# Substitutions in a nanobody against a PaaI family thioesterase

The target was a PaaI family thioesterase from Actinomycetes: MVNPPPAVGEPLLRDRLGIEVLSATPDGVTARMPVHGNRQPAGLLAGGASCMLAESTASLAAHLHAAELGGTALGVELNATHHRPVRDGFVTAVTRALRRGCRVATYEVTITDDTGALVCTARVTCLVTGVSS

The starting binder was a nanobody (VHH): QVQLQESGGGLVQAGGSLRLSCAASGSGFIVNIMGWYRQAPGKEREFVAGITQSGKTKYADSVKGRFTISRDNDTVYLQMNSLKPEDTAVYYCAALVVNPRGSDWLNDYWGQGTQVTVSS

Predicted complex (target, then binder):
Amino acid sequence: MVNPPPAVGEPLLRDRLGIEVLSATPDGVTARMPVHGNRQPAGLLAGGASCMLAESTASLAAHLHAAELGGTALGVELNATHHRPVRDGFVTAVTRALRRGCRVATYEVTITDDTGALVCTARVTCLVTGVSS
Amino acid sequence: QVQLQESGGGLVQAGGSLRLSCAASGSGFIVNIMGWYRQAPGKEREFVAGITQSGKTKYADSVKGRFTISRDNDTVYLQMNSLKPEDTAVYYCAALVVNPRGSDWLNDYWGQGTQVTVSS
Repeated sequence: MVNPPPAVGEPLLRDRLGIEVLSATPDGVTARMPVHGNRQPAGLLAGGASCMLAESTASLAAHLHAAELGGTALGVELNATHHRPVRDGFVTAVTRALRRGCRVATYEVTITDDTGALVCTARVTCLVTGVSS
Repeated sequence: QVQLQESGGGLVQAGGSLRLSCAASGSGFIVNIMGWYRQAPGKEREFVAGITQSGKTKYADSVKGRFTISRDNDTVYLQMNSLKPEDTAVYYCAALVVNPRGSDWLNDYWGQGTQVTVSS
């Protein structure tokens, strides 16, 4: 099998959250996500949605990294700290590689609101698998 | 949606050279890794060469030293030197594409292929 089949034929969670990728390389991803549709009961952006934004952008960068090695990537750890609430508008994630290894790739994610204020920081660890020698 | 168009195939004598090109066109997509695969009659499609956005290259062992992949934005080229009859195949351009929206974030796109025939 030269290429993997499509993973899923139904809407993915990133689509349901409205995540839009603005740029993507193995070294970094920039994406944005609306607050609308992603609120917790008090009307603020749900912390879990920020976590999914972080995981999704880091996973994308890691997949691009792994593809260069002929493999794939799986997220194995997410650590996130929520610094500031957001009620409206969008958040923007900037994901940057801390290390792009043959077995492990690590990323830092910074999420800001429309004013540039810090909303969330995260670190994501991904395993690199499927690499043949 | 992304479309890939190959050109440059043809008939050449053994020891000769050909240059393939492939342009990726479309809007709203991010083209990442581009590359070439080939398929001879009755055989499975096999990897030939790949190149990342940053210019990092990878080659199948069977073509190392004879083929050179290069890239200008979303157009990829394959310079094929010292061609052998066993290089005869349909050559397909491929691209790994990031979909900013939709169900699939990463997907492979393929060209229709261009025939390369190396005569003895």

Residues are numbered sequentially along each chain, not by an antibody scheme. All structures and binding changes were predicted by a model, not measured.

The site spanned a target strand (E20 to T25), helical residues including R14, D15, L60 and E68, and the nearby N-terminus. The starting binder's CDR3 paired backbones with target V21, formed a salt bridge to target E20 and covered target L60, while CDR1 and CDR2 met target E68. Each mutant was built on and compared with the best design so far, the baseline.

## K56P/D104S

With K56P/D104S, predicted binding weakened. Binder K56 had only grazed target E68, and binder D104 target R14. Both substitutions removed a complementary charge, but the mutant could not be placed reliably, leaving the cause open.

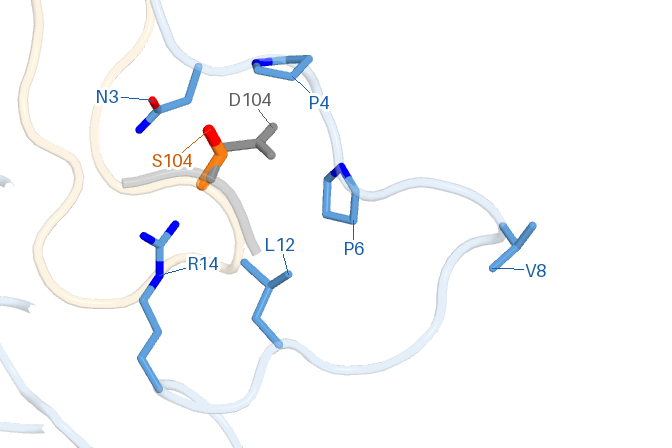
D104S near target L12 and R14, with the old side chain gray, the new one orange and target residues blue. In every panel, a dashed line is a polar contact in that particular model; the description keeps to bonds found in a majority of the models.

## L106N/D108S

For L106N/D108S, the model expected binding to fall. Binder L106 had rested against target L60 and H63, whereas D108 had no steady partner. No dependable complex emerged, though polar asparagine plausibly suited that patch less than leucine.

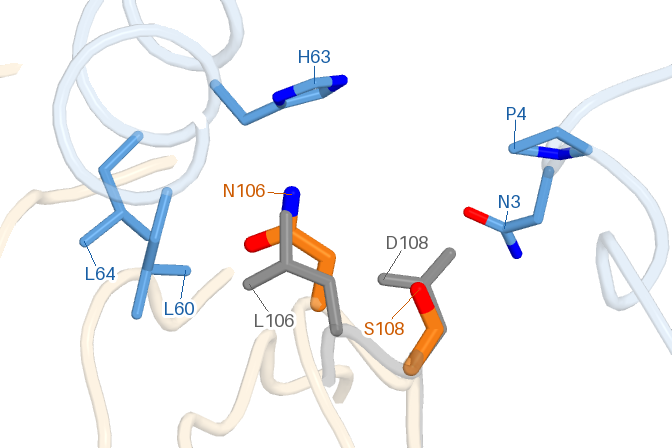
L106N/D108S overlaid on the baseline pose, near target N3, P4, L60 and H63.

## T52S/S103G

The computed verdict on T52S/S103G was neutral, and the baseline stood. Losing a methyl group at binder position 52 loosened contact with target E68, while G103 kept the backbone hydrogen bond to target D15 and added one to R14. These effects may have cancelled.

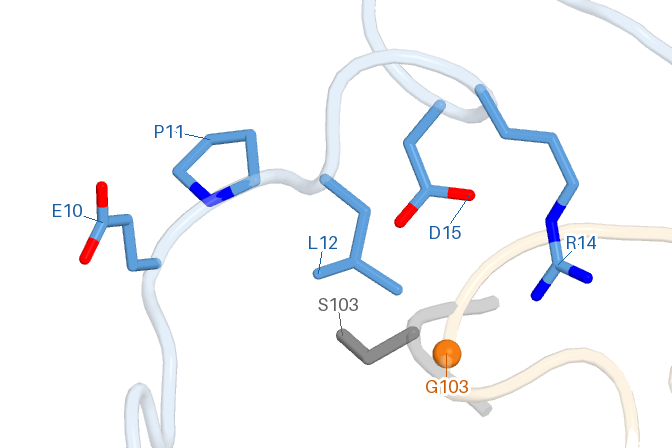
S103G beside target R14 and D15.

## D104E/D108S

With D104E/D108S installed, the nanobody was predicted to be an equivalent binder, and neither substitution was kept. Binder E104 retained a negative charge near target R14, and binder S108 skimmed the target's N-terminus. The backbone bond from binder G102 to target D15 disappeared without evident net cost.

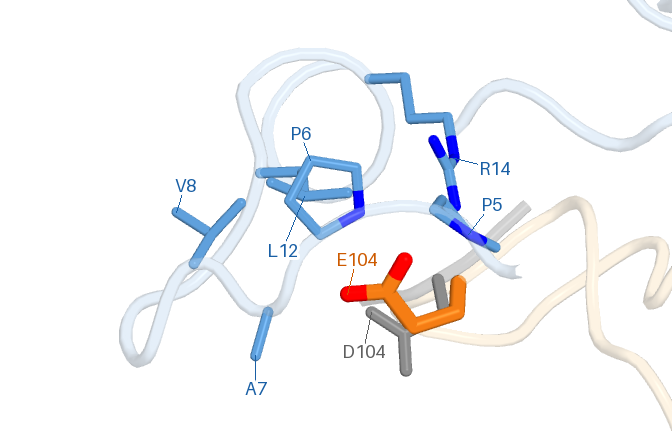
D104E near target P5, A7 and R14.

## V98I/S103D

With V98I/S103D, modelled binding declined, and the binder's position became uncertain. Binder V98 had sat against target L60 and L64, where isoleucine may have been too bulky. Alternatively, aspartate at binder position 103 may have been repelled by target D15, the serine's former partner.

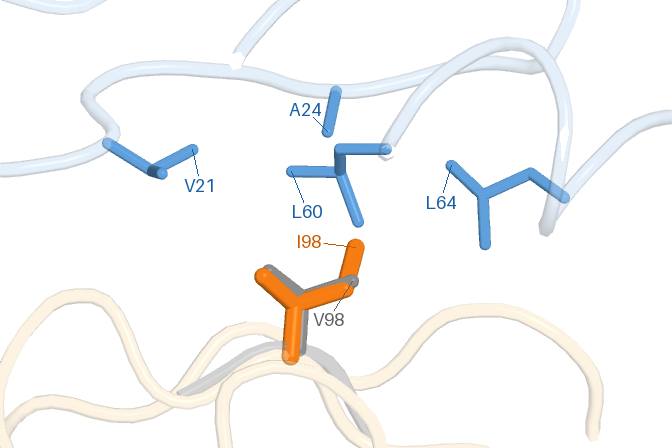
V98I among target V21, A24, L60 and L64.

## R101Y/S103R

For R101Y/S103R, binding was expected to drop. Tyrosine could not reproduce the salt bridge from binder R101 to target E20, and arginine added bulk where binder S103 had approached target D15. Either could have mattered, but no trustworthy arrangement was found.

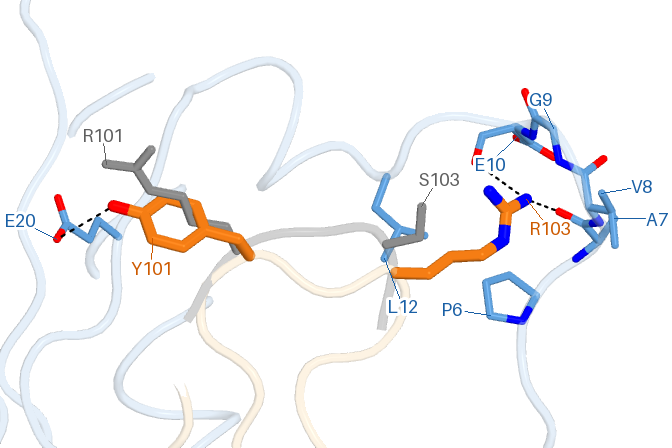
R101Y/S103R with target E10, L12 and E20.

## P100D/G102N

The model judged P100D/G102N detrimental and could not settle on a binding mode. Binder P100 had paired backbones with target V21, and binder G102 had hydrogen bonded to target R14 and D15. Replacing rigid proline and flexible glycine together may have reshaped the loop.

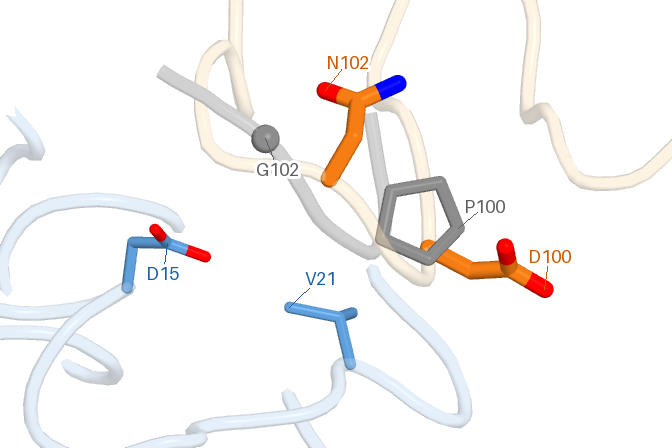
P100D/G102N beside target D15 and V21.

## N32G/I33L/P100L

With N32G/I33L/P100L installed, the nanobody was predicted to be a superior binder and became the baseline. Binder L100 kept the backbone pairing with target V21 and added nonpolar packing against it, while binder Q53 engaged target A24 and T25. These gains apparently outweighed a retreat in CDR1, where G32 lost contact with target L64 and L33 only brushed target A67.

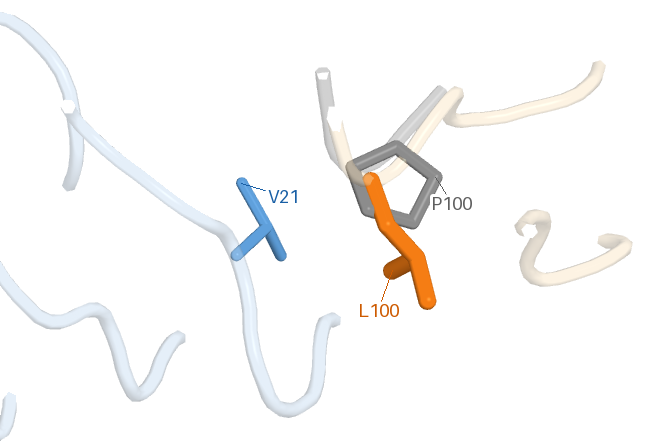
P100L beside target V21.

## G102P/D108S

With G102P/D108S, predicted binding weakened. Glancing contacts became closer ones: binder P102 pressed against target D15, and binder S108 hydrogen bonded to the backbone of target V2. However, binder R101 lost its salt bridge to target E20, perhaps because proline constrained the adjoining backbone.

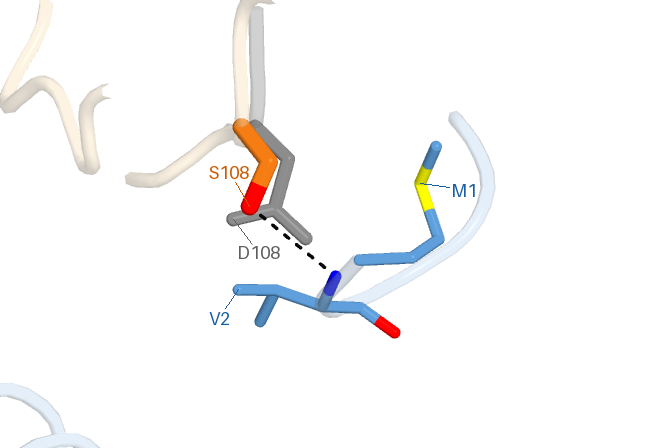
D108S near target M1 and V2.

## Q53F/D104N

For Q53F/D104N, the model expected binding to fall steeply and offered no reliable complex. Binder Q53 had lain against target T25 and hydrogen bonded to the backbone of A24, a bond that a phenyl ring cannot supply. D104N also removed a charge near target R14, so either loss could have contributed.

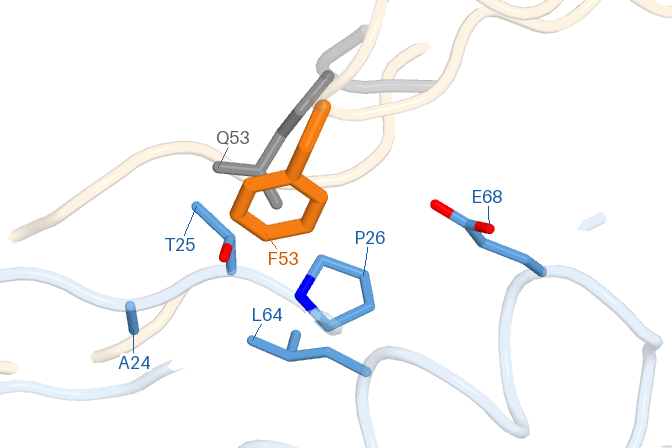
Q53F near target A24, T25 and P26.

## S103G/D108R

The computed verdict on S103G/D108R was favorable, and both substitutions were carried forward. Binder G103 made a backbone hydrogen bond to target D15, which serine had only skirted in this baseline. Binder R108 made little contact itself, but its neighbors N107 and Y109 settled against target P4 and N3, and binder L100 gained a backbone bond to target R14. Glycine's flexibility may have helped seat the loop.

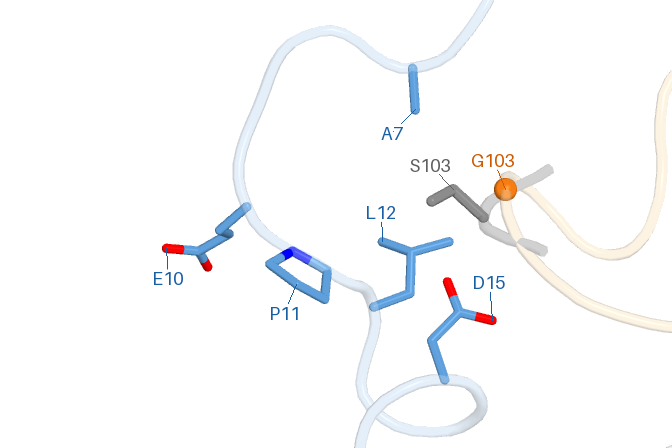
S103G near target E10, P11, L12 and D15.

## L33I/R101L

With L33I/R101L in place, the nanobody was predicted to be a far inferior binder. Binder I33 reached target E68, but L101 gave up the salt bridge to target E20. Binder L100 also lost its backbone bonds to target R14 and V21, suggesting that the arginine had helped anchor this stretch of CDR3.

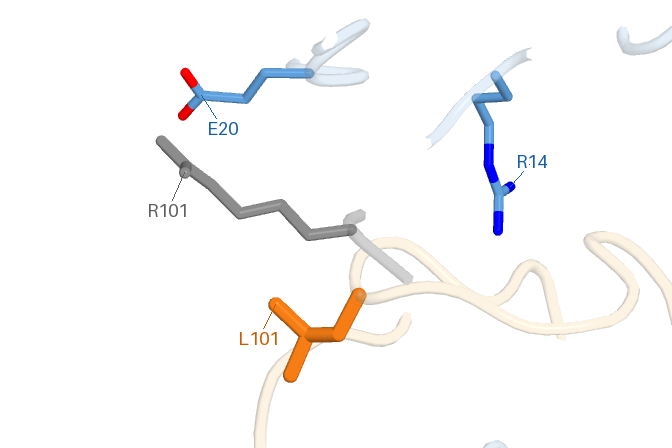
R101L with target R14 and E20.

## I30M/L33I/Y109D

With I30M/L33I/Y109D, modelled binding weakened sharply. Binder M30 still met target S23, and binder I33 lay against target A67 and E68, but D109 abandoned the tyrosine's contacts with target N3 and P4. Binder Q53 also lost its bond to target A24, and V98 its packing there, so the disturbance appeared to spread beyond the substituted positions.

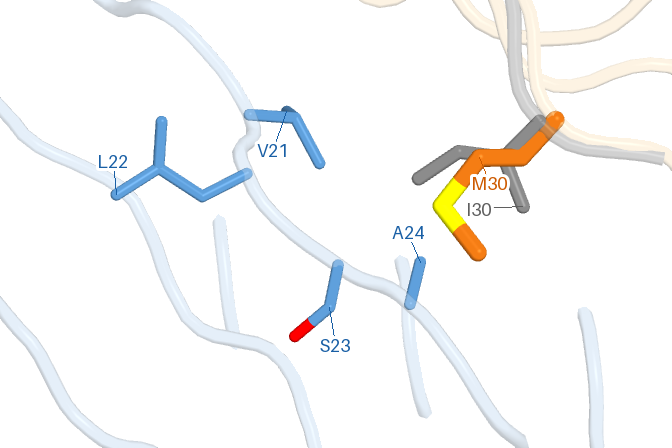
I30M beside target V21 to A24.

## T52S/W105T

For T52S/W105T, the model expected binding to rise, and this mutant became the baseline. Binder W105 had covered target R14, S56, S59 and L60; threonine stayed against R14 and L60 and added a hydrogen bond to R14. Binder S52 preserved contact with target E68. A small polar partner may have suited the target arginine better, although W105T was not tested alone.

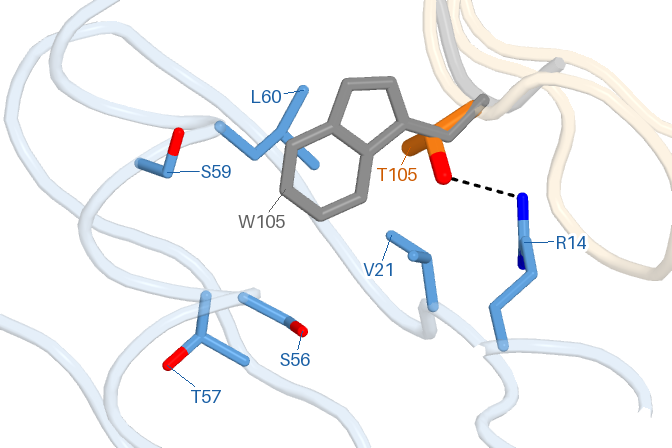
W105T among target R14, S56, S59 and L60.

## R101D/G102D/L106Q

The model judged R101D/G102D/L106Q strongly detrimental and left its placement unresolved. The substitutions reversed the charge facing target E20, added an acid near target D15 and put a polar group where leucine had met target L60 and H63. Each was a plausible liability.

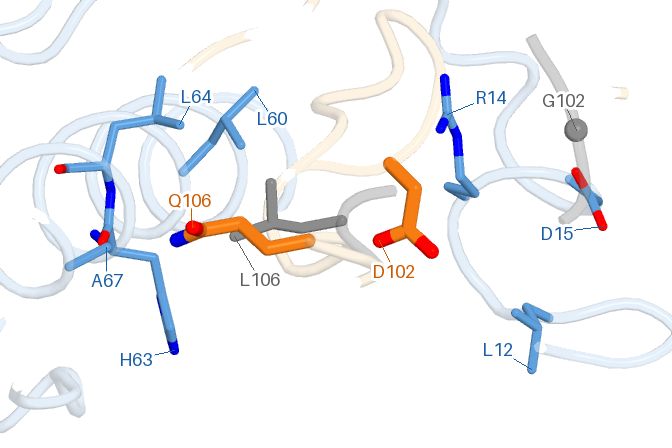
G102D/L106Q overlaid on the baseline pose, near target R14, D15, L60 and H63.

## L100N/L106R

With L100N/L106R installed, the nanobody was expected to be a much poorer binder. Binder N100 kept its backbone bonds but no longer packed against target V21, and binder R106 retained target H63 but not L60. Contacts with target D15, A67 and E68 were lost elsewhere. Backbone bonding apparently could not replace nonpolar packing.

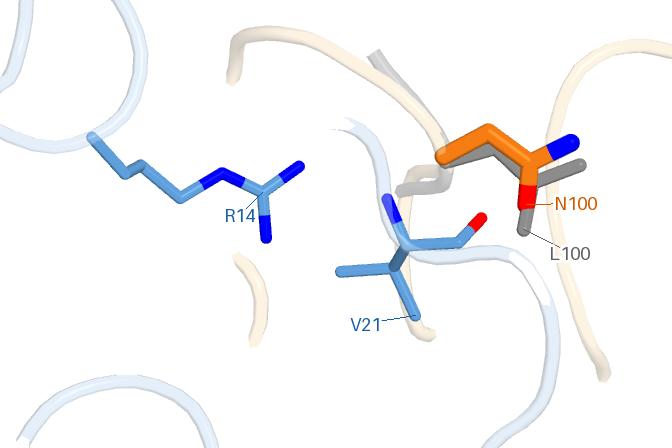
L100N beside target R14 and V21.

## K58L/D104G

With K58L/D104G, predicted binding declined. Both binder positions made only light contacts before and after, yet binder N99 and L100 lost their backbone bonds to target R14, and binder V98 left target A24. Removing the acid near target R14 may have unsettled this region.

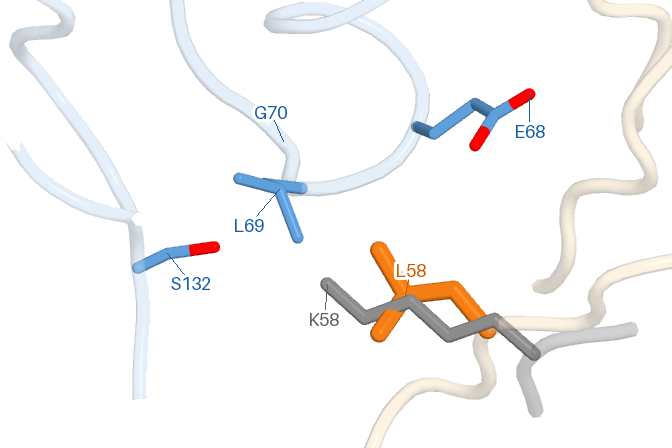
K58L near target E68, L69, G70 and S132.

## K56P/K58R

For K56P/K58R, binding was expected to rise, and both substitutions were kept. Where the lysines had made marginal contact, binder P56 fitted against target E68 and binder R58 against target L69, while binder S52 gained a hydrogen bond to E68. K56P had earlier fared worse alongside D104S, implying that its partner substitution or the surrounding sequence mattered.

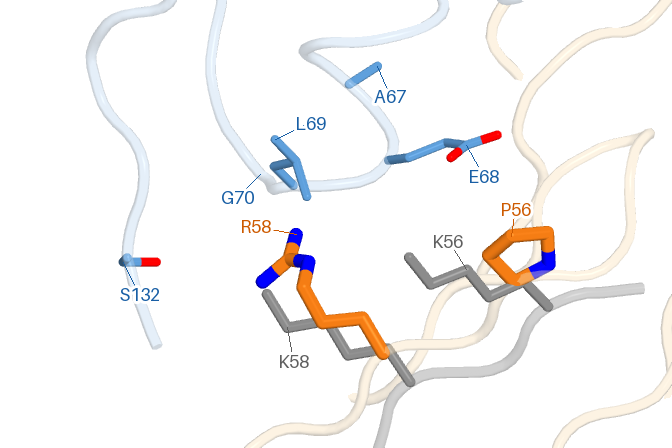
K56P/K58R beside target E68 and L69.

## The final design

This last mutant was the best overall and was predicted to bind far better than the start. It carried N32G/I33L/T52S/K56P/K58R/P100L/S103G/W105T/D108R.

Its sequence was: QVQLQESGGGLVQAGGSLRLSCAASGSGFIVGLMGWYRQAPGKEREFVAGISQSGPTRYADSVKGRFTISRDNDTVYLQMNSLKPEDTAVYYCAALVVNLRGGDTLNRYWGQGTQVTVSS

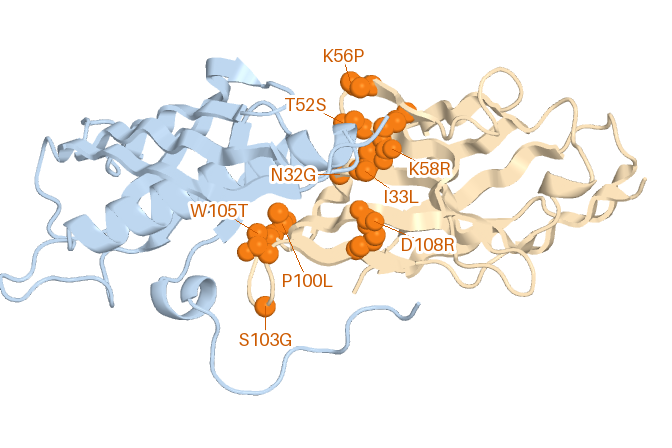
The final complex, with the target pale blue, the binder pale orange and side chains that differ from the start as orange spheres.

## What the target wants from a binder

The predictions favored a CDR3 that paired its backbone with target V21 and surrounded that bond with complementary side chains: leucine at binder position 100 against V21, arginine at 101 opposite target E20, and nonpolar V98 and L106 over target L60. Near target R14 and D15, they favored glycines at binder positions 102 and 103, an acid at 104 and a small hydrogen-bonding threonine at 105.

Around this core, the preferred design set binder Q53 against the backbone of target A24, S52, S54 and P56 around target E68, R58 against target L69, L33 against target A67, and Y109 against target N3 and P4.

The predictions disfavored mutants that replaced binder R101, made positions 100 or 106 polar, enlarged 102, charged 103, neutralized 104, or gave up Q53 or Y109. Because substitutions always came in groups, these preferences remain inferences from combinations.